Reading antibody mutants against a DUF655 protein

An arginine projects from a loop of the target, a DUF655 domain-containing protein from Burkholderiales, and both variable domains of an antibody gather around it. Every structure and outcome here comes from computation, with no laboratory measurement behind it.

Target sequence: MFCHTALALDINQANEAELDSIKGMGPALSAKVLKARSLGAFKDWSDLMQRVSGIRQNKAQQLSEQGLTVNGQTFATKP

Starting antibody: VH: QVQLVQSGAEVKKPGSSVKVSCKASGGSFSRHYTHWVRQAPGQGLEWMGEILPILGATDYNQRFKGRVTITADESTSTAYMELSSLRSEDTAVYYCARAGQEGLPFWFDIWGQGTLVTVSS VL: DIVMTQTPLSLSVTPGQPASISCRSSQSLQYEENKSSLHWYLQKPGQSPQLLIYEVSNRASGVPDRFSGSGSGTDFTLKISRVEAEDVGVYYCMQFFDDPLTFGQGTKLEIK

Here is the predicted structure of the unmutated complex.
């Protein structure tokens, strides 16, 4: 099992190339993320999921497992 | 207090399109998802898609493969669902529903009264 | 697509007796240790669906405490401790875990 040495990538700071590098984050989804972020930083995972159509619990779980964070938080450690 | 009021019943011919409206009152329209769910006679519920009006962001059930277009008009607090290339199996009651905005996860807290669309020759 | 399977599809209950409806998902709906993205709706005759239970076990506003939900992972249950005439309708479970959002096929509850 891989250890936790991978760099965390925060949704509020990631550029388009970094988002596109995440499996399950295709160009359509990353574009939605960047558009929503331009109107205000994401507060938490709940805010991300609410403002980005297509990010449900399964997707959020998958993205978080790849090291994605929202303000330094992983999915399901804080609602 | 919050209500979703849909447009009236329609009778359509195969191959045509229908556009159903869903007007929200008494609450924040732009910051809540409006979902569309249909129910064929004597059948269960089928999710069609959603829109978040403030961003214009949409997501669709791929089963409909581009036949469904969901739009919103923030100035009138109205969401629209247009279904094209109608077939007889599209005969159903079409509901709009609002997703709750608070916390995780989302669920439908308010439903419109439904709009019967009948597709027949 | 996550398939939601309800059993039974129909049940007829004497007033005052309990009722139990099962909902099974084709994959886990769990997204947190004690949270699953499973909800219940009731569609009374001639009406739109209405939220009954959210996140497995939380009653929506105005829902009597004779309704309770339980379960985790892939297996969920809705229980009515004492069925009343107003409980007649079709009960649907729904998952909000993954796209497309899907419903169970419904359980019709009738009074005998």
């Amino acid at each position: 099992m891989f250890c936790h040495t991978a760099l965390a990538l925060d949704i509020n700071q990631a550029n388009e190339a970094e988002l596109d590098s995440i499996k399950g984050m295709g160009p359509a989804l990353s574009a939605k993320v960047l558009k929503a972020r331009s109107l205000g930083a994401f507060k938490d995972w709940s805010d991300l999921m609410q403002r980005v159509s297509g990010i449900r619990q399964n997707k959020a779980q998958q993205l978080s497992e790849q090291g994605l964070t929202v303000n330094g938080q992983t999915f399901a450690t804080k609602p | 207090q919050v209500q979703l009021v849909q447009s009236g019943a329609e009778v359509k011919k195969p191959g045509s399109s229908v556009k159903v409206s869903c007007k929200a009152s008494g609450g924040s329209f732009s910051r809540h998802y409006t979902h569309w769910v249909r129910q064929a006679p004597g059948q269960g519920l089928e999710w069609m898609g959603e829109i978040l009006p403030i961003l214009g962001a949409t997501d669709y059930n791929q089963r409909f493969k581009g036949r469904v277009t969901i739009t919103a008009d923030e100035s009138t607090s109205t969401a629209y669902m247009e279904l094209s290339s109608l077939r007889s199996e599209d005969t159903a009651v079409y509901y709009c529903a609002r997703a709750g905005q608070e916390g995780l996860p989302f669920w439908f807290d308010i439903w419109g009264q439904g709009t019967l669309v009948t597709v027949s020759s | 697509d996550i398939v939601m399977t309800q059993t039974p599809l129909s049940l007829s209950v004497t007033p005052g007796q309990p009722a139990s409806i099962s909902c099974r998902s084709s994959q886990s709906l769990q997204y947190e240790e004690n949270k699953s993205s499973l909800h219940w709706y009731l569609q009374k005759p001639g009406q739109s669906p209405q939220l009954l239970i959210y996140e497995v076990s939380n009653r929506a506003s105005g829902v009597p405490d004779r309704f309770s939900g339980s379960g985790s992972g892939t297996d969920f249950t809705l229980k009515i401790s004492r069925v009343e005439a107003e409980d007649v309708g079709v009960y649907y479970c729904m998952q909000f875990f993954d796209d497309p959002l899907t419903f169970g096929q419904g359980t019709k509850l009738e009074i005998k």

Numbering runs sequentially along each chain rather than by an antibody scheme. Antibody residues are marked VH or VL, and unmarked residues belong to the target. The arginine is Arg56, which starts out salt-bridged to VH Glu50, VH Asp59 and VL Asp99. Each mutant is built from and compared with the incumbent, the best design so far.

What does VH Tyr33→Leu do in CDR-H1?

Prediction: The mutant is expected to bind more weakly. The tyrosine lies against Gln50 and Ser53 and hydrogen-bonds to their backbone, whereas leucine only grazes this stretch, probably because it lacks the ring's reach. VH Leu55 also loses its backbone hydrogen bond to Lys35.

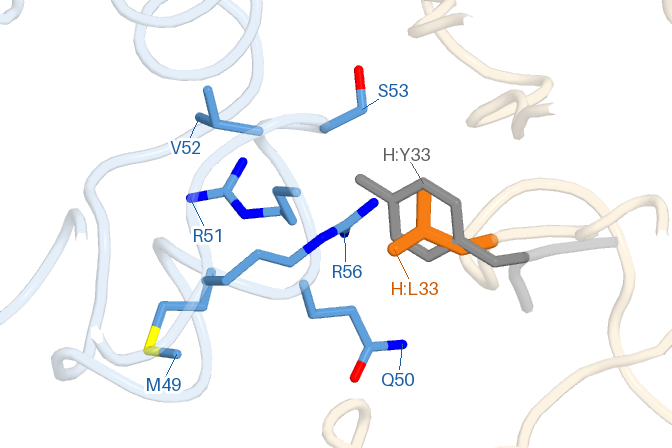
VH Tyr33→Leu near Gln50 and Ser53, with the old side chain gray, the new one orange and target residues blue. Throughout, dashed lines are the polar contacts of just the one model drawn; the text goes by what most predictions agree on, which may be fewer bonds.

How does VH Ala57→Thr fare in CDR-H2?

Prediction: It comes out far ahead and becomes the incumbent. Alanine hardly reaches Ser53, while threonine rests against Lys32. The larger side chain seems to fill unused space, outweighing a lost contact between VH Leu55 and Arg51.

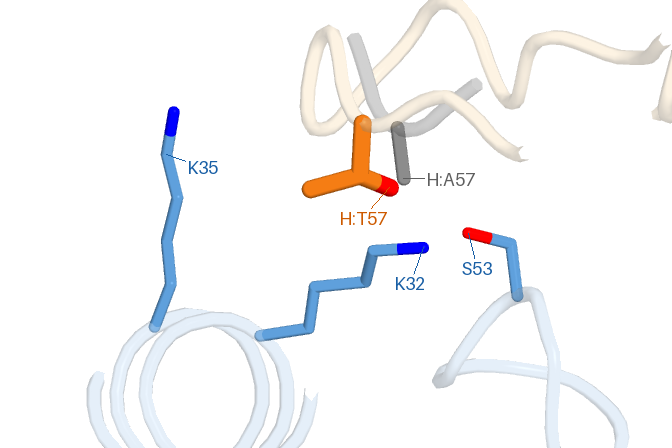
VH Ala57→Thr with Lys32, Lys35 and Ser53.

What follows from VL Phe97→Leu in CDR-L3?

Prediction: Modelled binding is much weaker. Both residues contact Gln57 and Asn58, but the main-chain hydrogen bonds to that pair disappear with leucine, as does one from VH Gly103 to Gln50. The ring may help seat CDR-L3 against the target helix.

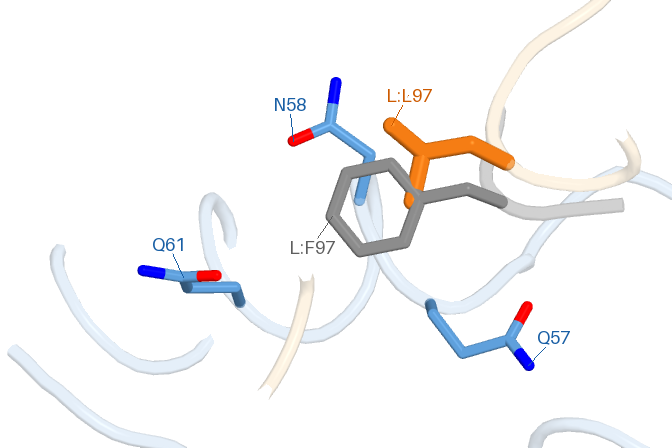
VL Phe97→Leu with Gln57, Asn58 and Gln61.

Next door, what is the effect of VL Phe96→Asn?

Prediction: The computed effect is strongly negative. An aromatic face against Arg56 gives way to a hydrogen bond, and several VH contacts with Gln50 and Arg51 vanish. Arginine often sits favorably against aromatic rings, and a small amide is apparently a poor substitute.

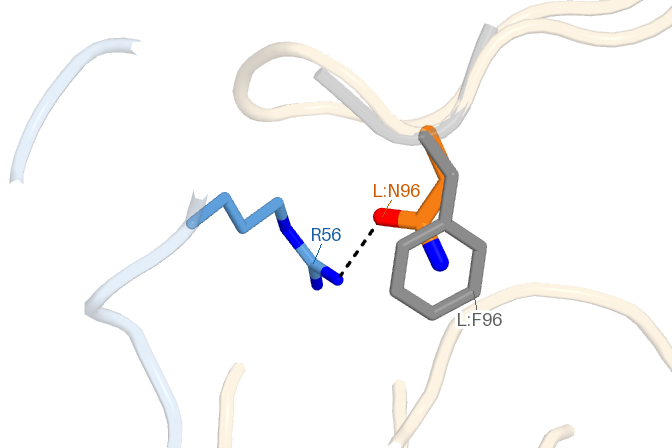
VL Phe96→Asn beside Arg56.

How does VH Leu52→Asp compare with the incumbent?

Prediction: It comes out behind. Leucine leans on Arg51, while aspartate scarcely meets it and forms no salt bridge despite the opposite charge. New CDR-H3 contacts with Gln50 do not compensate, and VH Glu102 ends up near the like-charged Asp47.

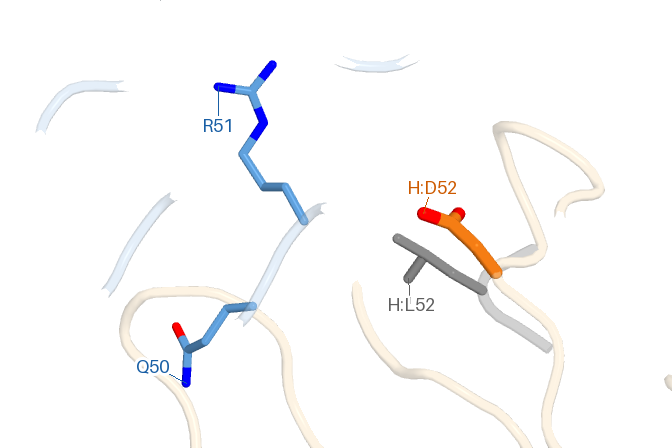
VH Leu52→Asp with Gln50 and Arg51.

What happens with VL Leu101→Gln in CDR-L3?

Prediction: The mutation is expected to destabilize the complex. Leucine's nonpolar contact with Arg56 becomes a hydrogen bond. With acidic partners already around it, the arginine probably benefits more from a close-fitting wall than from another polar group.

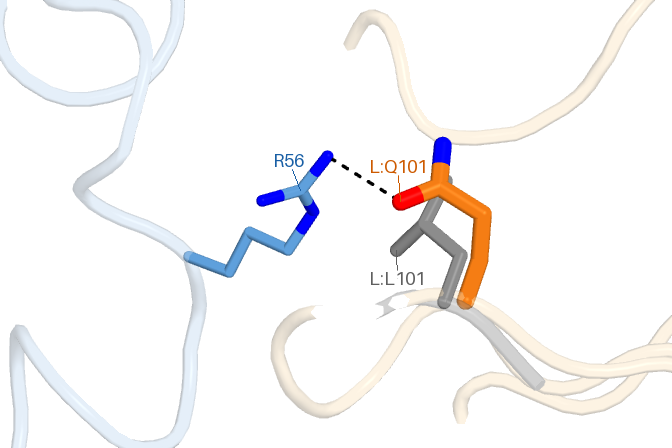
VL Leu101→Gln beside Arg56.

Back in CDR-H1, what does VH Tyr33→Phe do?

Prediction: Computed binding is stronger, and this mutant becomes the incumbent. The hydrogen bonds to the backbone of Gln50 and Ser53 go, but the ring stays against both, and VH Leu55 gains contact with Lys35. Set beside the leucine mutant, this suggests that the ring matters, while the hydroxyl may not repay the cost of leaving water.

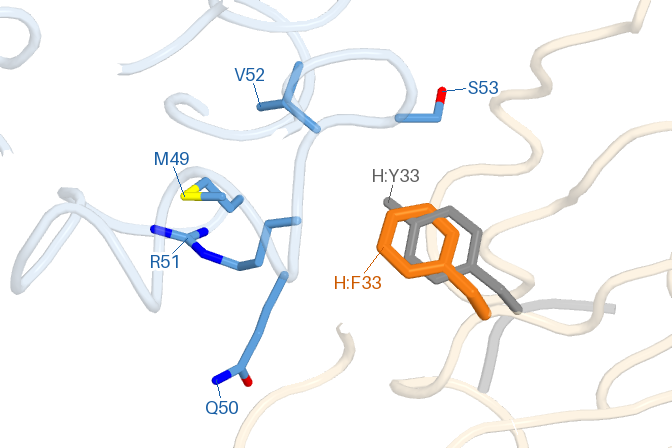
VH Tyr33→Phe with Gln50, Val52 and Ser53.

In the same loop, how does VH Arg31→Thr fare?

Prediction: Modelled binding is essentially unchanged, so the incumbent stays. Neither side chain has a lasting contact with the target, and the loss of contact between VH Phe106 and Gln57 has no evident cost.

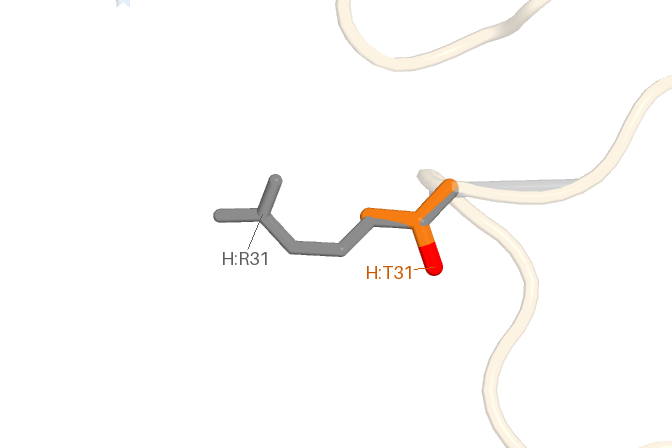
VH Arg31→Thr, with no target residue near enough to draw.

What does VH Leu52→Asp do now that VH Phe33 is in place?

Prediction: The mutant is expected to bind far more weakly. Again the contact with Arg51 fades. This time VH Phe33 and VH Pro105 also part from Gln50, and the VH Thr58 backbone loses its hydrogen bond to Ser53. This wider loosening may explain the larger penalty.

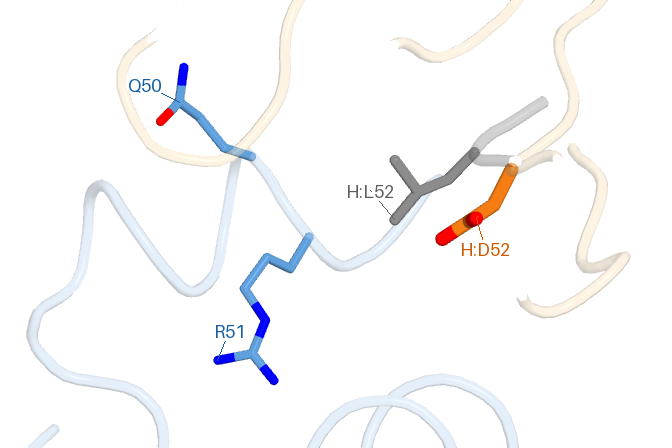
VH Leu52→Asp near Gln50 and Arg51.

What is the effect of VL Phe97→Glu?

Prediction: It falls far behind. Glutamate keeps the contacts and main-chain hydrogen bonds with Gln57 and Asn58, and even adds a salt bridge to Lys78. Meanwhile, a backbone hydrogen bond to Ser53 passes from VH Thr58 to VH Thr57. These contacts do not explain the drop, though the leucine and glutamate mutants together point to a need for the ring itself.

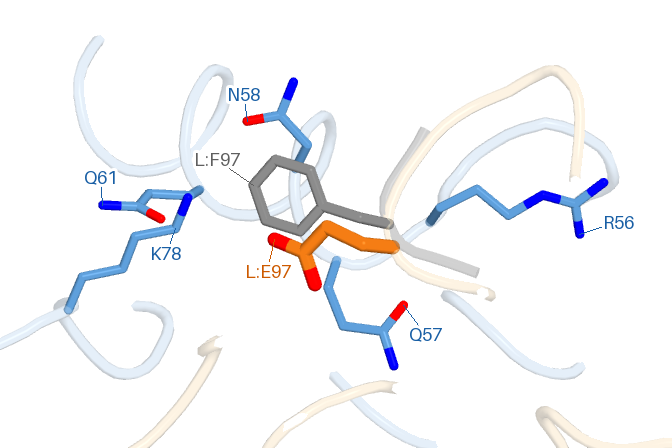
VL Phe97→Glu with Gln57, Asn58 and Lys78.

How does VH Gly103→Asp fare in CDR-H3?

Prediction: It draws level with the incumbent and is not kept. Glycine only brushes Gln50, while the aspartate's backbone hydrogen-bonds to Ser46 and Gln50. Such bonds may simply replace ones made with water.

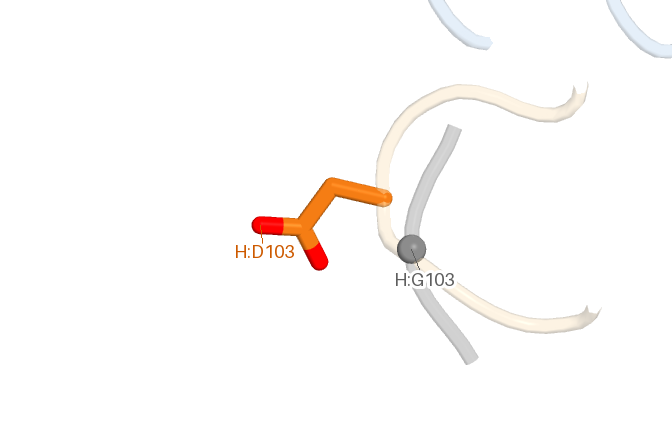
A close view of VH Gly103→Asp.

What follows from VH Thr58→Ile in CDR-H2?

Prediction: The mutation is computed to destabilize the complex greatly. The backbone keeps its hydrogen bond to Lys32 but loses the one to Ser53. Since these are main-chain contacts, the bulkier, nonpolar side chain presumably acts indirectly, by altering how the loop sits.

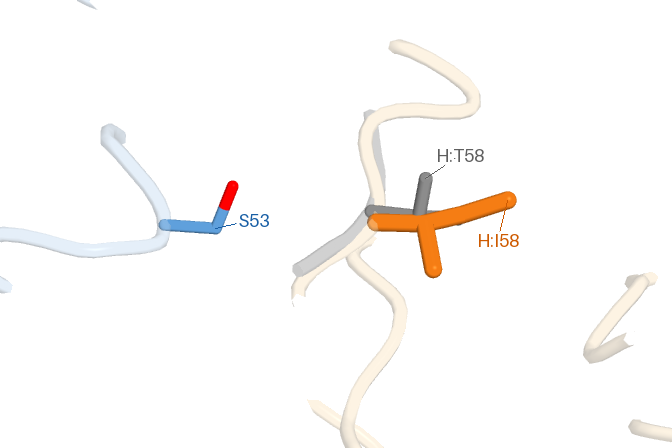
VH Thr58→Ile beside Ser53.

One residue along, what does VH Asp59→Tyr do?

Prediction: Modelled binding is weaker. The salt bridge to Arg56 disappears, and tyrosine offers only glancing contact with Lys32 and Ser53. VH Thr58 also loses its bond to Ser53. The missing charge pair is a likely cause.

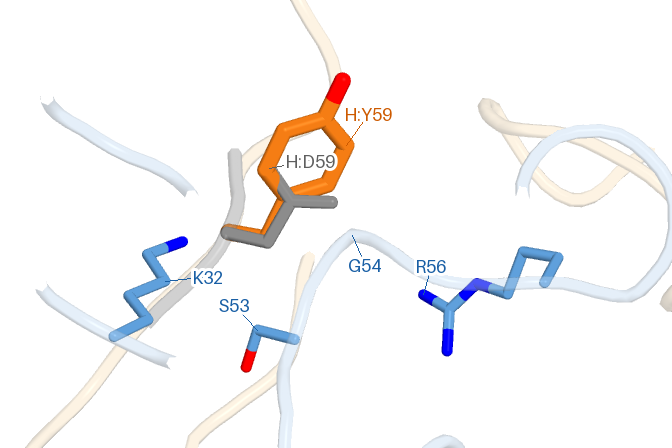
VH Asp59→Tyr with Lys32, Ser53 and Arg56.

What happens with VL Glu33→Ala in CDR-L1?

Prediction: The computed effect is neutral, and the incumbent stands. Neither residue holds a steady contact with the target in this comparison, so trimming the side chain seems to remove little of use.

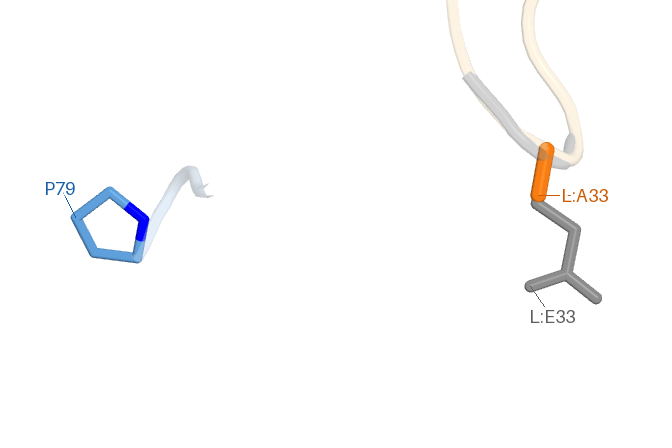
VL Glu33→Ala near Pro79.

How does VH Phe33→Ile compare with the incumbent?

Prediction: It comes out far behind. The ring's close fit against Gln50 and Ser53 dwindles to a light touch, and VH Thr58 loses its bond to Ser53. New contacts from VH Glu50 and VH Phe106 do not make up for this. As with leucine, being hydrophobic appears insufficient without a broad, flat ring.

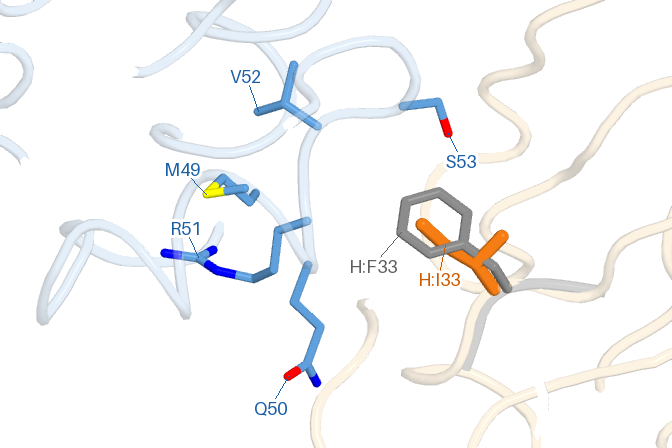
VH Phe33→Ile with Met49, Gln50 and Ser53.

What is the effect of VL Leu101→Ile?

Prediction: The mutant is expected to bind about as tightly, so leucine stays. Both side chains lie against Arg56. Given the glutamine result, nonpolar character seems to count for more here than exact branching.

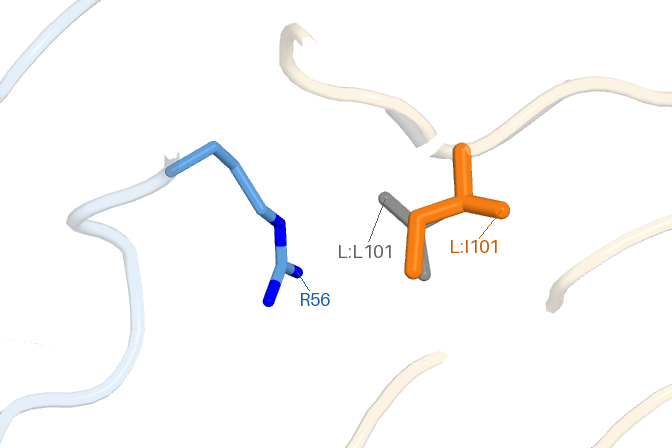
VL Leu101→Ile beside Arg56.

What does VH Pro105→Ala do in CDR-H3?

Prediction: Computed binding is much stronger, making this mutant the incumbent. Proline rests against Gln50, whereas alanine merely skims Gln57, so the gain appears to arise elsewhere. VH Gln101 now hydrogen-bonds to Gln50 and the backbone of Ser46, and VH Phe33 reaches Val52, although VH Phe106 leaves Gln57. Removing proline's rigid ring plausibly lets the loop settle into a better fit.

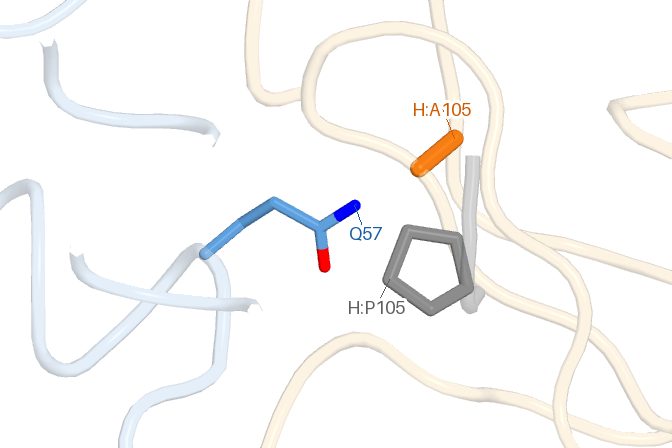
VH Pro105→Ala near Gln57, with the old antibody laid onto the new pose.

How does VL Glu33→Phe fare?

Prediction: Modelled binding hardly changes, and the mutation is not kept. In this pose glutamate touches Pro79, and phenylalanine does the same. Together with the alanine mutant, this suggests a tolerant position at the rim of the interface.

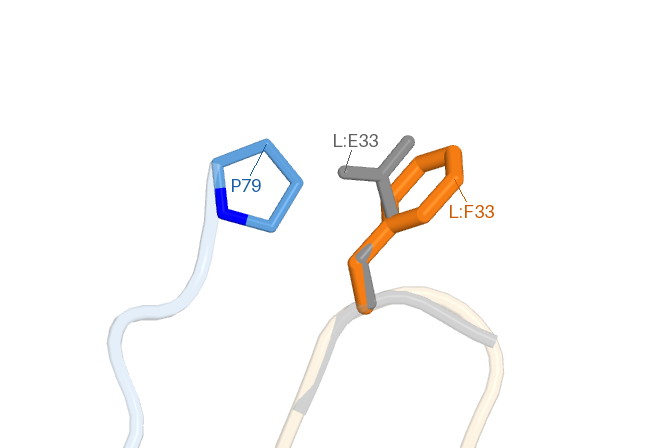
VL Glu33→Phe beside Pro79.

The best design of the series carries VH Ala57→Thr + VH Tyr33→Phe + VH Pro105→Ala. It is predicted to bind far more tightly than the start, with a confidently modelled interface.

Its sequence: VH: QVQLVQSGAEVKKPGSSVKVSCKASGGSFSRHFTHWVRQAPGQGLEWMGEILPILGTTDYNQRFKGRVTITADESTSTAYMELSSLRSEDTAVYYCARAGQEGLAFWFDIWGQGTLVTVSS VL: DIVMTQTPLSLSVTPGQPASISCRSSQSLQYEENKSSLHWYLQKPGQSPQLLIYEVSNRASGVPDRFSGSGSGTDFTLKISRVEAEDVGVYYCMQFFDDPLTFGQGTKLEIK

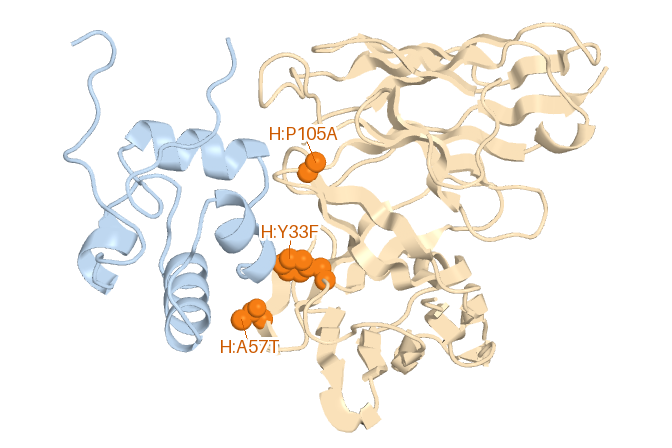
The whole final complex, with the target pale blue, the antibody pale orange and side chains that differ from the start as orange spheres.

The predictions favor a binder that surrounds Arg56 with both charge and nonpolar surface: acids at VH 50, VH 59 and VL 99, an aromatic ring at VL 96, and leucine or isoleucine at VL 101. Of those acids, only VH Asp59 is tested by mutation. Along Gln50 to Ser53 they favor phenylalanine at VH 33, with leucine at VH 52 against Arg51. Threonines at VH 57 and VH 58 suit the Lys32 side, and phenylalanine at VL 97 suits Gln57 and Asn58. In CDR-H3, alanine is preferred to proline at VH 105, apparently because it lets VH Gln101 engage the target.

The changes to avoid, by these predictions, are replacing the contacting rings with aliphatic or polar side chains, putting an acid at VH 52 merely because an arginine is near, and giving up a snug nonpolar contact for a side-chain hydrogen bond or salt bridge. The mutations tried at VH 31, VH 103 and VL 33 make little predicted difference.